Target, a phage tail assembly protein from Bacillales: MPALQKEATATTNDGLVITFKKPYPFEGKEYTEVNLSQLEQLSGEDMIETDRIFQSEGNFAPVPEMTFAYACILAARASDKPIEFFKGLPLKESVKLKNMVMGFLNN

Starting antibody Fv (heavy chain H: and light chain L:, each numbered sequentially; target residues unprefixed): VH: QVQLVQSGAEVKKPGASVKVSCKASGYDFTSGYIHWVRQAPGQGLEWMGYIDPKYGMTKYNEKFRGKATMTSDTSASTAYMELSSLRSDDTAVYYCARSRNPEFGMDYWGQGTTVTVSS VL: DIVMTQSPSTLSASVGDRVTITCKASQDINDELAWYQQKPGKAPKLLISDATSLESGVPSRFSGSGSGTEFTLTISSLQPDDFATYFCQQIYGISKTFGQGTKLEIK

This is the structural model for those sequences.
């Protein structure tokens, strides 16, 4: 891909977009999708902060990065959405989020 | 009745640090976000970052990463912003401002804290 | 970062005039734009959220329009209290960038 197009592909990675089956209402707005392409821009410092928040919420797991709670925190760091946005997703969408984040970290 | 009251003006030498406070009242401090915005003399507004006091989660404008440190004390309903390694071009008014989440405008602002850096 | 460009930089007008200030985003930000008013020595005051939603207590002579990349703040009949500097801010991205400001002066 040309160097000029790097910016465009960084903003439109379909593999890191969750499309909702029904519009999701959150704090007076409706959402049909959430874009998590910024996961590719995060660093180890974001992982450290995610671990800190995970633990400060009283979460304990042998493999934190396989939990939904961890996925919500990391998604909030990779987007302009608050953690509550992700925690409030319908269950089927929550499973999509968890699987996407786990798949990203394992790739 | 929402109010954000900032600490007083500061005069600092280059290389020093400054910590500005922002005390919130009239709402549940953990229900909103505290942003920091600077305005150099005669200049526009520059967004520095925010803190979500409920989780202690921060986001920084990359220009200020490593320069600014945003913290909060929920028991005191107070947000803090510390600037390190001050330079003369850090002279500005620093505002705190609240939003109910990052996708909303900043509906309440502190009065501003003037930080002057001179040798 | 998403660059916000305001025009004009300075606008001279008389009481009773209708004025329009434009803000242009470097990418599509949907309707996620805020407008602020700032008087000398004072903190900014939020006028409009989400491009068009007037904040409580803001006079109805203020209105906002636009979506995507081009947004407009309109004051239908200027009052003496309206001479100030106006800023737009995109609230779409993680970094919440402001326009450079438009100073509205008495003609």
């Amino acid at each position: 891909m040309p160097a000029l197009q790097k910016e465009a592909t960084a903003t439109t990675n379909d593999g890191l977009v969750i499309t909702f089956k029904k519009p999701y209402p959150f704090e007076g707005k409706e959402y049909t999708e959430v874009n998590l392409s910024q996961l590719e821009q995060l660093s180890g410092e974001d992982m450290i902060e995610t671990d800190r928040i995970f633990q400060s919420e009283g979460n304990f797991a042998p493999v934190p990065e396989m939990t939904f709670a961890y996925a919500c925190i990391l998604a909030a760091r990779a987007s302009d959405k608050p953690i509550e946005f992700f925690k409030g997703l319908p269950l089927k969408e929550s499973v999509k989020l968890k699987n996407m984040v786990m798949g990203f970290l394992n790739n | 009745q929402v109010q954000l009251v900032q600490s007083g003006a500061e005069v600092k030498k280059p290389g020093a640090s400054v910590k500005v406070s922002c005390k919130a009242s009239g709402y549940d401090f953990t229900s909103g976000y505290i942003h920091w915005v600077r305005q150099a003399p005669g200049q526009g507004l520059e967004w520095m970052g925010y803190i979500d006091p409920k989780y202690g989660m921060t986001k920084y404008n990359e220009k200020f990463r490593g320069k600014a440190t945003m913290t909060s004390d929920t028991s005191a309903s107070t947000a803090y912003m510390e600037l390190s390694s001050l330079r003369s071009d850090d002279t500005a008014v620093y505002y705190c401002a609240r939003s109910r989440n990052p996708e909303f405008g900043m509906d309440y602002w502190g009065q501003g804290t003037t930080v002057t850096v001179s040798s | 970062d998403i660059v916000m460009t305001q025009s004009p930089s300075t606008l001279s007008a008389s009481v009773g005039d209708r004025v329009t200030i434009t803000c242009k985003a470097s990418q599509d930000i949907n309707d996620e734009l805020a407008w602020y008013q700032q008087k000398p020595g004072k903190a900014p005051k939020l006028l409009i959220s989400d491009a068009t939603s007037l904040e409580s207590g803001v006079p109805s002579r203020f209105s906002g329009s636009g979506s995507g990349t081009e947004f407009t703040l309109t004051i239908s009949s200027l009052q003496p209290d309206d001479f100030a500097t106006y800023f737009c801010q995109q609230i779409y991205g993680i970094s919440k960038t402001f326009g450079q400001g438009t100073k509205l002066e008495i003609k």

All structures and binding effects described here were predicted by computation, and none was measured.

## Mutant 1

The edits H:F104→Y and L:G93→S were together predicted to weaken binding. In the starting design, H:F104 in CDR-H3 lay against target E27 and K29, while L:G93 in CDR-L3 only grazed D80. Both edits added a hydroxyl, and serine also allows less backbone freedom than glycine. The mutant could not be placed reliably on the target, so the cause remained unclear, and the starting sequence stayed as the working design.

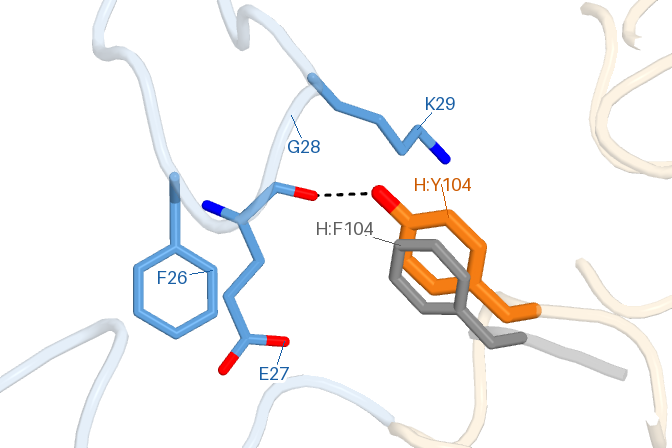
H:F104→Y near target E27 and K29, with the old side chain in gray, the new one in orange and target residues in blue. The close-ups each come from a single predicted structure, whose polar contacts are dashed; the description keeps to bonds found in a majority of the models.

## Mutant 2

Combining H:M57→I with L:Y92→N gave a predicted loss, and neither edit was kept. H:M57 in CDR-H2 had rested on I53, A76 and I83, a hydrophobic patch on the target's helices, whereas L:Y92 in CDR-L3 had scarcely reached D80. The new contacts were uncertain. A β-branched isoleucine may fit the patch less well than the longer, flexible methionine, although its effect was not isolated.

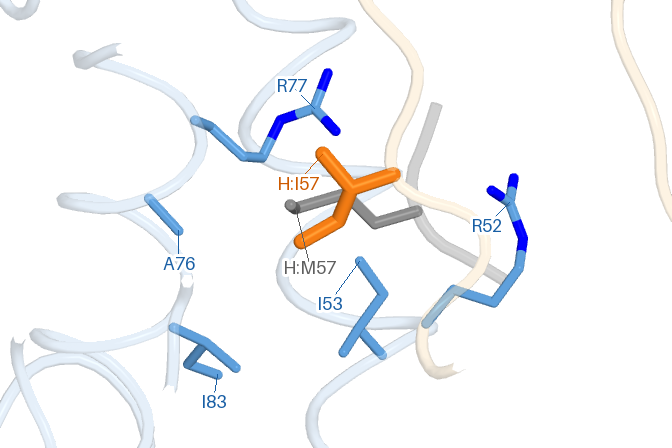
H:M57→I beside target I53, A76 and I83.

## Mutant 3

Two CDR-L3 edits, L:Y92→W and L:I94→V, were predicted to weaken binding and were discarded. L:I94 had packed against target Q38, S79 and D80, while L:Y92 had been marginal. Valine offers one carbon less for packing and tryptophan needs more room than tyrosine, but without a dependable model of the complex, neither explanation could be checked.

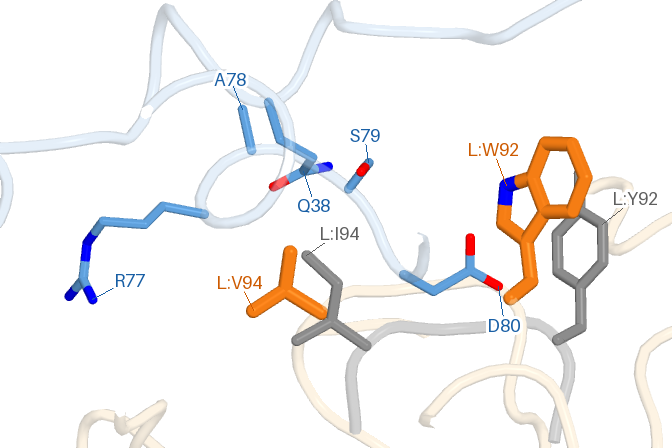
L:I94→V and L:Y92→W with target Q38, S79 and D80.

## Mutant 4

The pair H:M57→V and H:N101→Y brought a predicted loss, leaving the working design unchanged. H:N101 in CDR-H3 had formed a hydrogen bond to target E27, which a much larger tyrosine might not reproduce. Valine, like isoleucine before it, put a shorter, branched side chain where H:M57 had reached the hydrophobic patch. Either edit could have been responsible, and the mutant's binding geometry was unresolved.

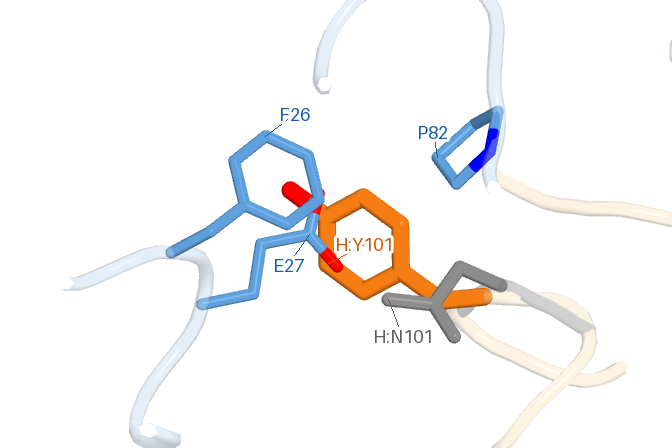
H:N101→Y laid onto the earlier design's pose, near target F26, E27 and P82.

## Mutant 5

Together, H:G56→R and H:P102→T were predicted to strengthen binding, and both entered the working design. H:P102 in CDR-H3 had only brushed target D80 and P82, whereas threonine made a hydrogen bond to the backbone of D80. In CDR-H2, H:R56 kept the backbone hydrogen bond that glycine had made to target R52. Elsewhere, H:E103 stopped packing against Y31.

A loop can leave backbone groups free for a small polar partner, so the bond to D80 was a plausible source of the gain, though the edits were not tested separately.

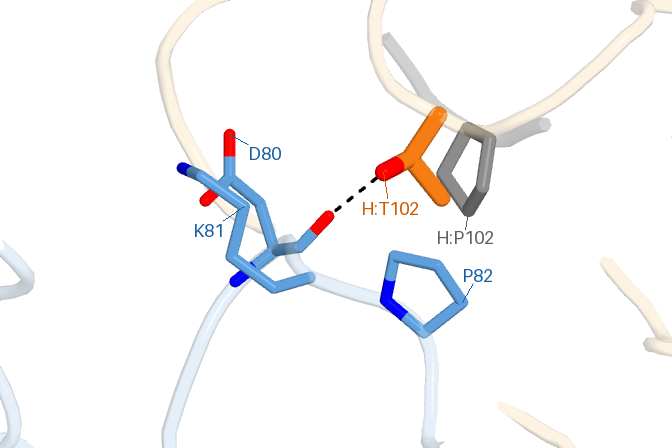
H:P102→T beside target D80, K81 and P82.

## Mutant 6

H:T102→D with L:K96→R produced a large predicted loss and was not carried forward. Both original residues had engaged target D80, H:T102 through its hydrogen bond and L:K96, in CDR-L3, through a salt bridge. No trustworthy arrangement emerged for the mutant. Aspartate lacks threonine's hydroxyl donor and might be repelled by D80, while arginine keeps lysine's charge but changes its shape and reach.

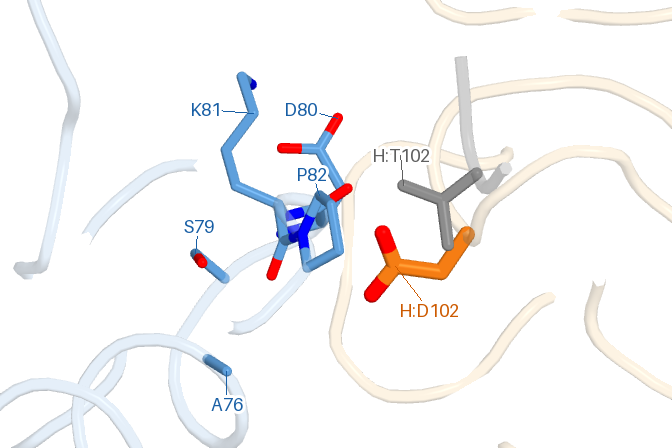
H:T102→D with target S79, D80, K81 and P82.

## Mutant 7

The single edit L:Y92→A left predicted binding about the same, and the working design retained tyrosine. Both residues made only glancing contact with target D80, so the aromatic ring appeared dispensable. Its removal alone was therefore unlikely to explain the loss in mutant 2, although asparagine could have carried a cost of its own.

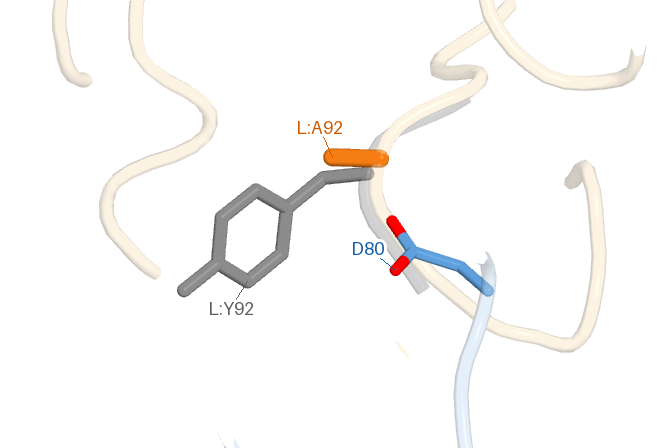
L:Y92→A near target D80.

## Mutant 8

L:I94→R made no appreciable difference to predicted binding and was not adopted. Isoleucine's packing against target Q38, S79 and D80 gave way to faint contacts with Q38, L42, D46 and R77, and the arginine formed no salt bridge. Meanwhile, H:E103 regained its packing against Y31. Either these changes offset each other or the isoleucine had contributed little.

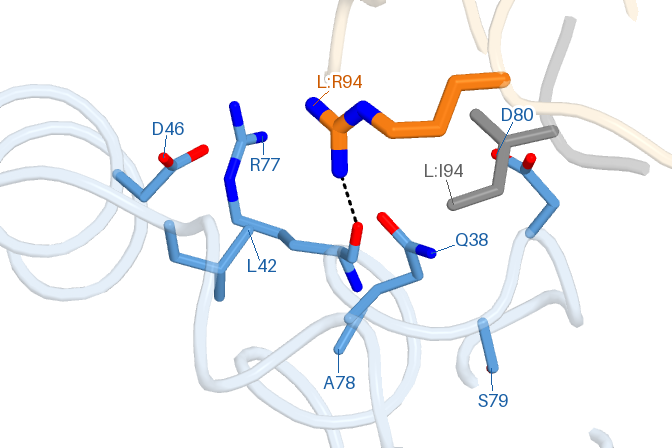
L:I94→R among target Q38, L42, D46, R77, S79 and D80.

## Mutant 9

In CDR-H3, H:E103→Y was predicted to strengthen binding and joined the working design. The glutamate had formed a salt bridge with target K81 but had also sat close to the negative charge of D80. Tyrosine packed against F26 and K29 instead. Because this edit stood alone, the gain belonged to it. Relief of repulsion and the new aromatic packing probably outweighed the lost salt bridge.

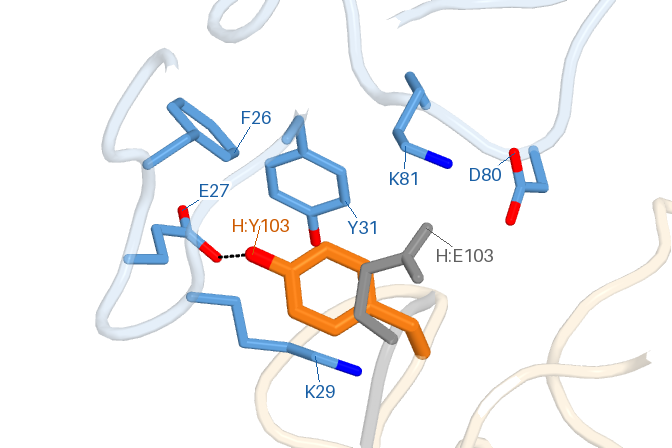
H:E103→Y with target F26, K29, D80 and K81.

## Mutant 10

In CDR-H2, H:Y55→M was predicted to weaken binding greatly, so tyrosine stayed. It had lain against target E57, I83 and E84 and made a hydrogen bond to E84. The methionine's contacts could not be established. Although hydrophobic, methionine has neither a flat ring nor a hydroxyl, which suggested that this helical surface needed more than a nonpolar side chain.

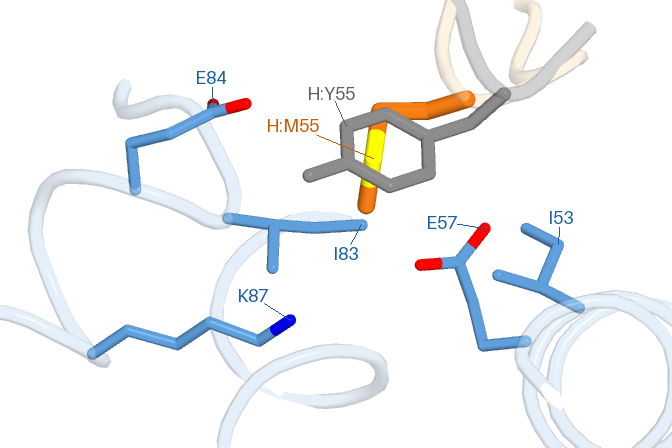
H:Y55→M laid onto the earlier design's pose, beside target I53, E57, I83 and E84.

## Mutant 11

Pairing H:Y33→L with H:T102→S led to a large predicted loss, and both edits were dropped. H:Y33 in CDR-H1 had only skimmed target P82, and serine kept a hydroxyl that could in principle bond to the D80 backbone as threonine had. The old contacts thus did not explain the size of the loss, and the new ones were undetermined. The tyrosine ring or threonine's methyl group may have helped to shape the binding loops.

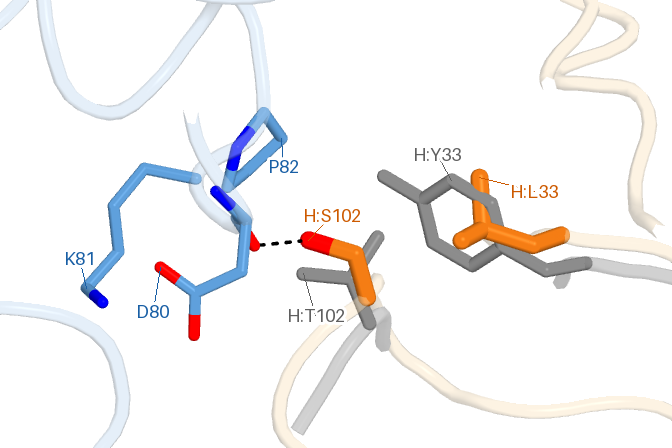
H:T102→S and H:Y33→L near target D80, K81 and P82.

## Mutant 12

With H:T58→E, predicted binding was essentially unchanged, and the edit was not retained. This CDR-H2 threonine had made minimal contact with target R77. Glutamate came near the like-charged E49, while H:D52 was no longer close to target E84. One unfavorable pairing of acids may simply have replaced another.

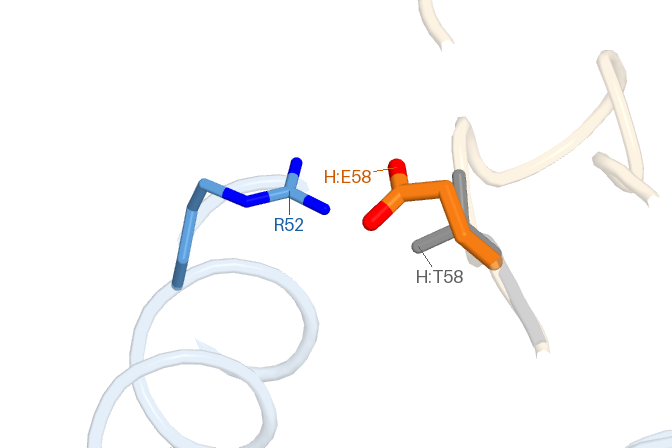
H:T58→E near target R52.

## Mutant 13

The edits H:K59→S and L:Y92→H were predicted to weaken binding sharply and were set aside. H:K59 in CDR-H2 had made hydrogen bonds to the backbone of target A76 and S79, where a helix runs into a loop. Exposed carbonyls at a helix end suit lysine's positive charge, and serine was probably too short to reach them. The earlier tolerance of alanine at L:Y92, which hardly met D80, pointed toward the lysine edit. However, the mutant's placement was uncertain, and a cost from histidine could not be excluded.

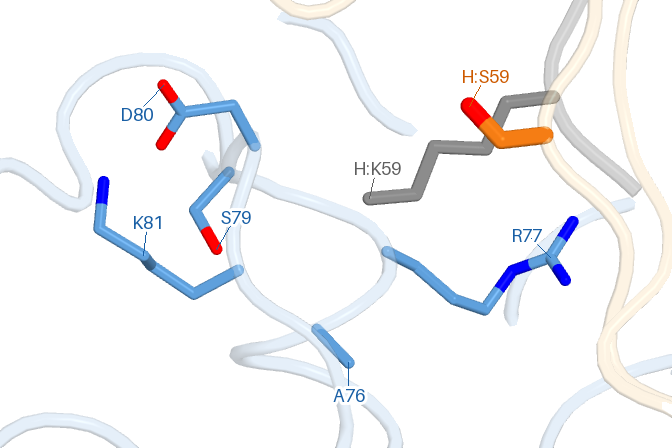
H:K59→S beside target A76, R77 and S79.

## Mutant 14

Combining H:D52→Y with L:I91→L gave a predicted gain, and this mutant became the working design. H:D52 in CDR-H2 had placed a negative charge close to target E84, whereas tyrosine packed against that glutamate and formed a hydrogen bond to it. In CDR-L3, L:I91 had grazed D80, and leucine made no persistent target contact. Elsewhere, H:Y55 lost its hydrogen bond to E84, and L:I94 its packing against Q38. Replacing a repulsion with a hydrogen bond was the likeliest explanation, although neither edit was tried alone.

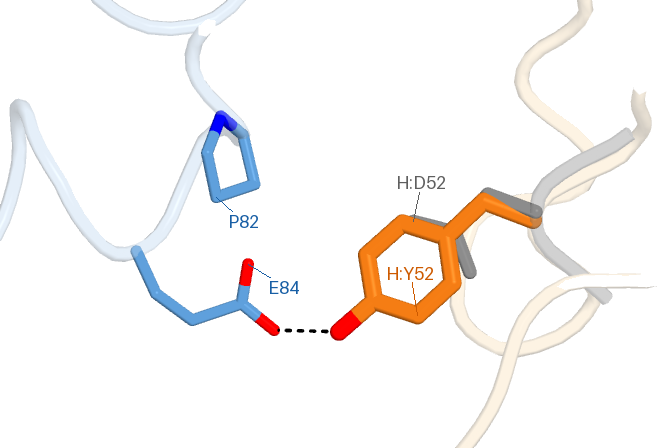
H:D52→Y with target P82 and E84.

## Mutant 15

Two CDR-H3 edits, H:R100→K and H:M106→F, were predicted to strengthen binding and were carried forward. Neither position touched the target consistently before or after, and the only other change was that H:Y103 ceased to pack against E27. The contacts did not explain the gain. An indirect effect on the shape of the loop was possible.

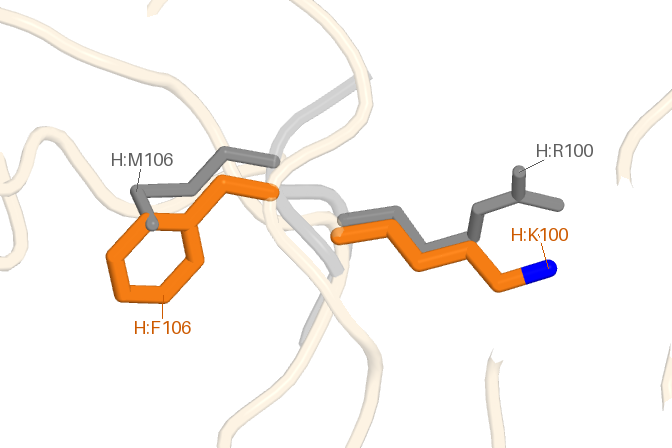
H:R100→K and H:M106→F, with no target residue close enough to be drawn.

## Mutant 16

H:Y55→A with H:T102→I resulted in a large predicted loss, and the working design stood. Alanine removed the ring that had covered target I53, E57, I83 and E84, while isoleucine kept threonine's branching but had no hydroxyl to offer the D80 backbone. The complex could not be modelled with confidence. The outcome agreed with earlier losses involving these two residues but could not be divided between them.

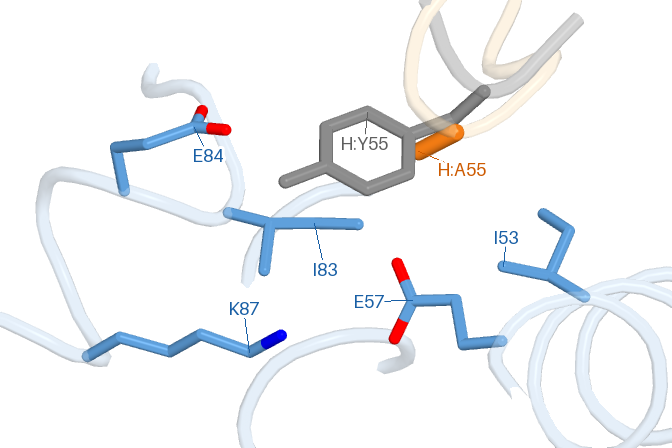
H:Y55→A beside target I53, E57, I83 and E84.

## Final design and target preferences

The best design was mutant 15, which carried H:D52→Y, H:G56→R, H:R100→K, H:P102→T, H:E103→Y, H:M106→F and L:I91→L. It showed a large predicted gain over the start, and its interface was modelled with confidence.

Final sequence: VH: QVQLVQSGAEVKKPGASVKVSCKASGYDFTSGYIHWVRQAPGQGLEWMGYIYPKYRMTKYNEKFRGKATMTSDTSASTAYMELSSLRSDDTAVYYCARSKNTYFGFDYWGQGTTVTVSS VL: DIVMTQSPSTLSASVGDRVTITCKASQDINDELAWYQQKPGKAPKLLISDATSLESGVPSRFSGSGSGTEFTLTISSLQPDDFATYFCQQLYGISKTFGQGTKLEIK

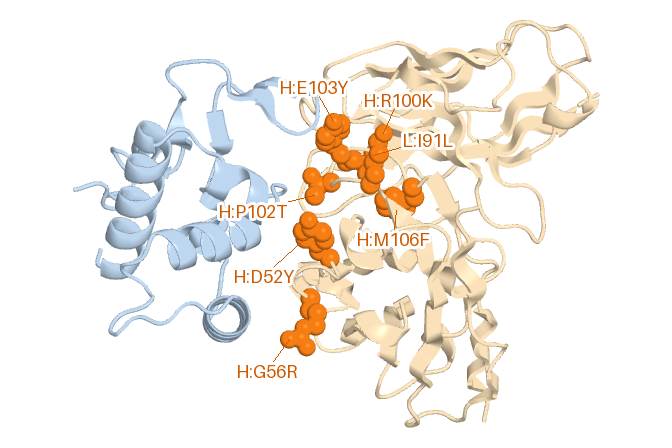
The whole final complex, with the target in pale blue, the binder in pale orange and side chains that differ from the start as orange spheres.

The predictions favored an interface carried mainly by CDR-H2 and CDR-H3. On the target's helices, they favored an aromatic ring at H:Y55 and, less certainly, a long, flexible hydrophobic side chain at H:M57, both against I53 and I83. Target E84 was met by a neutral hydrogen-bond donor at H:Y52 and a salt bridge from H:K54, which was never varied. The target backbone at A76, S79 and D80 suited the long, positive H:K59 and the small, polar H:T102. Tyrosine was preferred to glutamate at H:Y103, which in the final model packed against K29 and bonded to the E27 backbone. The light chain added salt bridges to K29 from L:D31, L:E32 and L:D50, while L:Y92 and L:I94 each tolerated a very different side chain.

The predictions argued against removing the H:Y55 ring and against heavy-chain acids close to target D80 or E84. On the evidence of paired edits, they also favored avoiding β-branched residues at H:M57, a short side chain at H:K59 and replacement of H:T102, even by serine.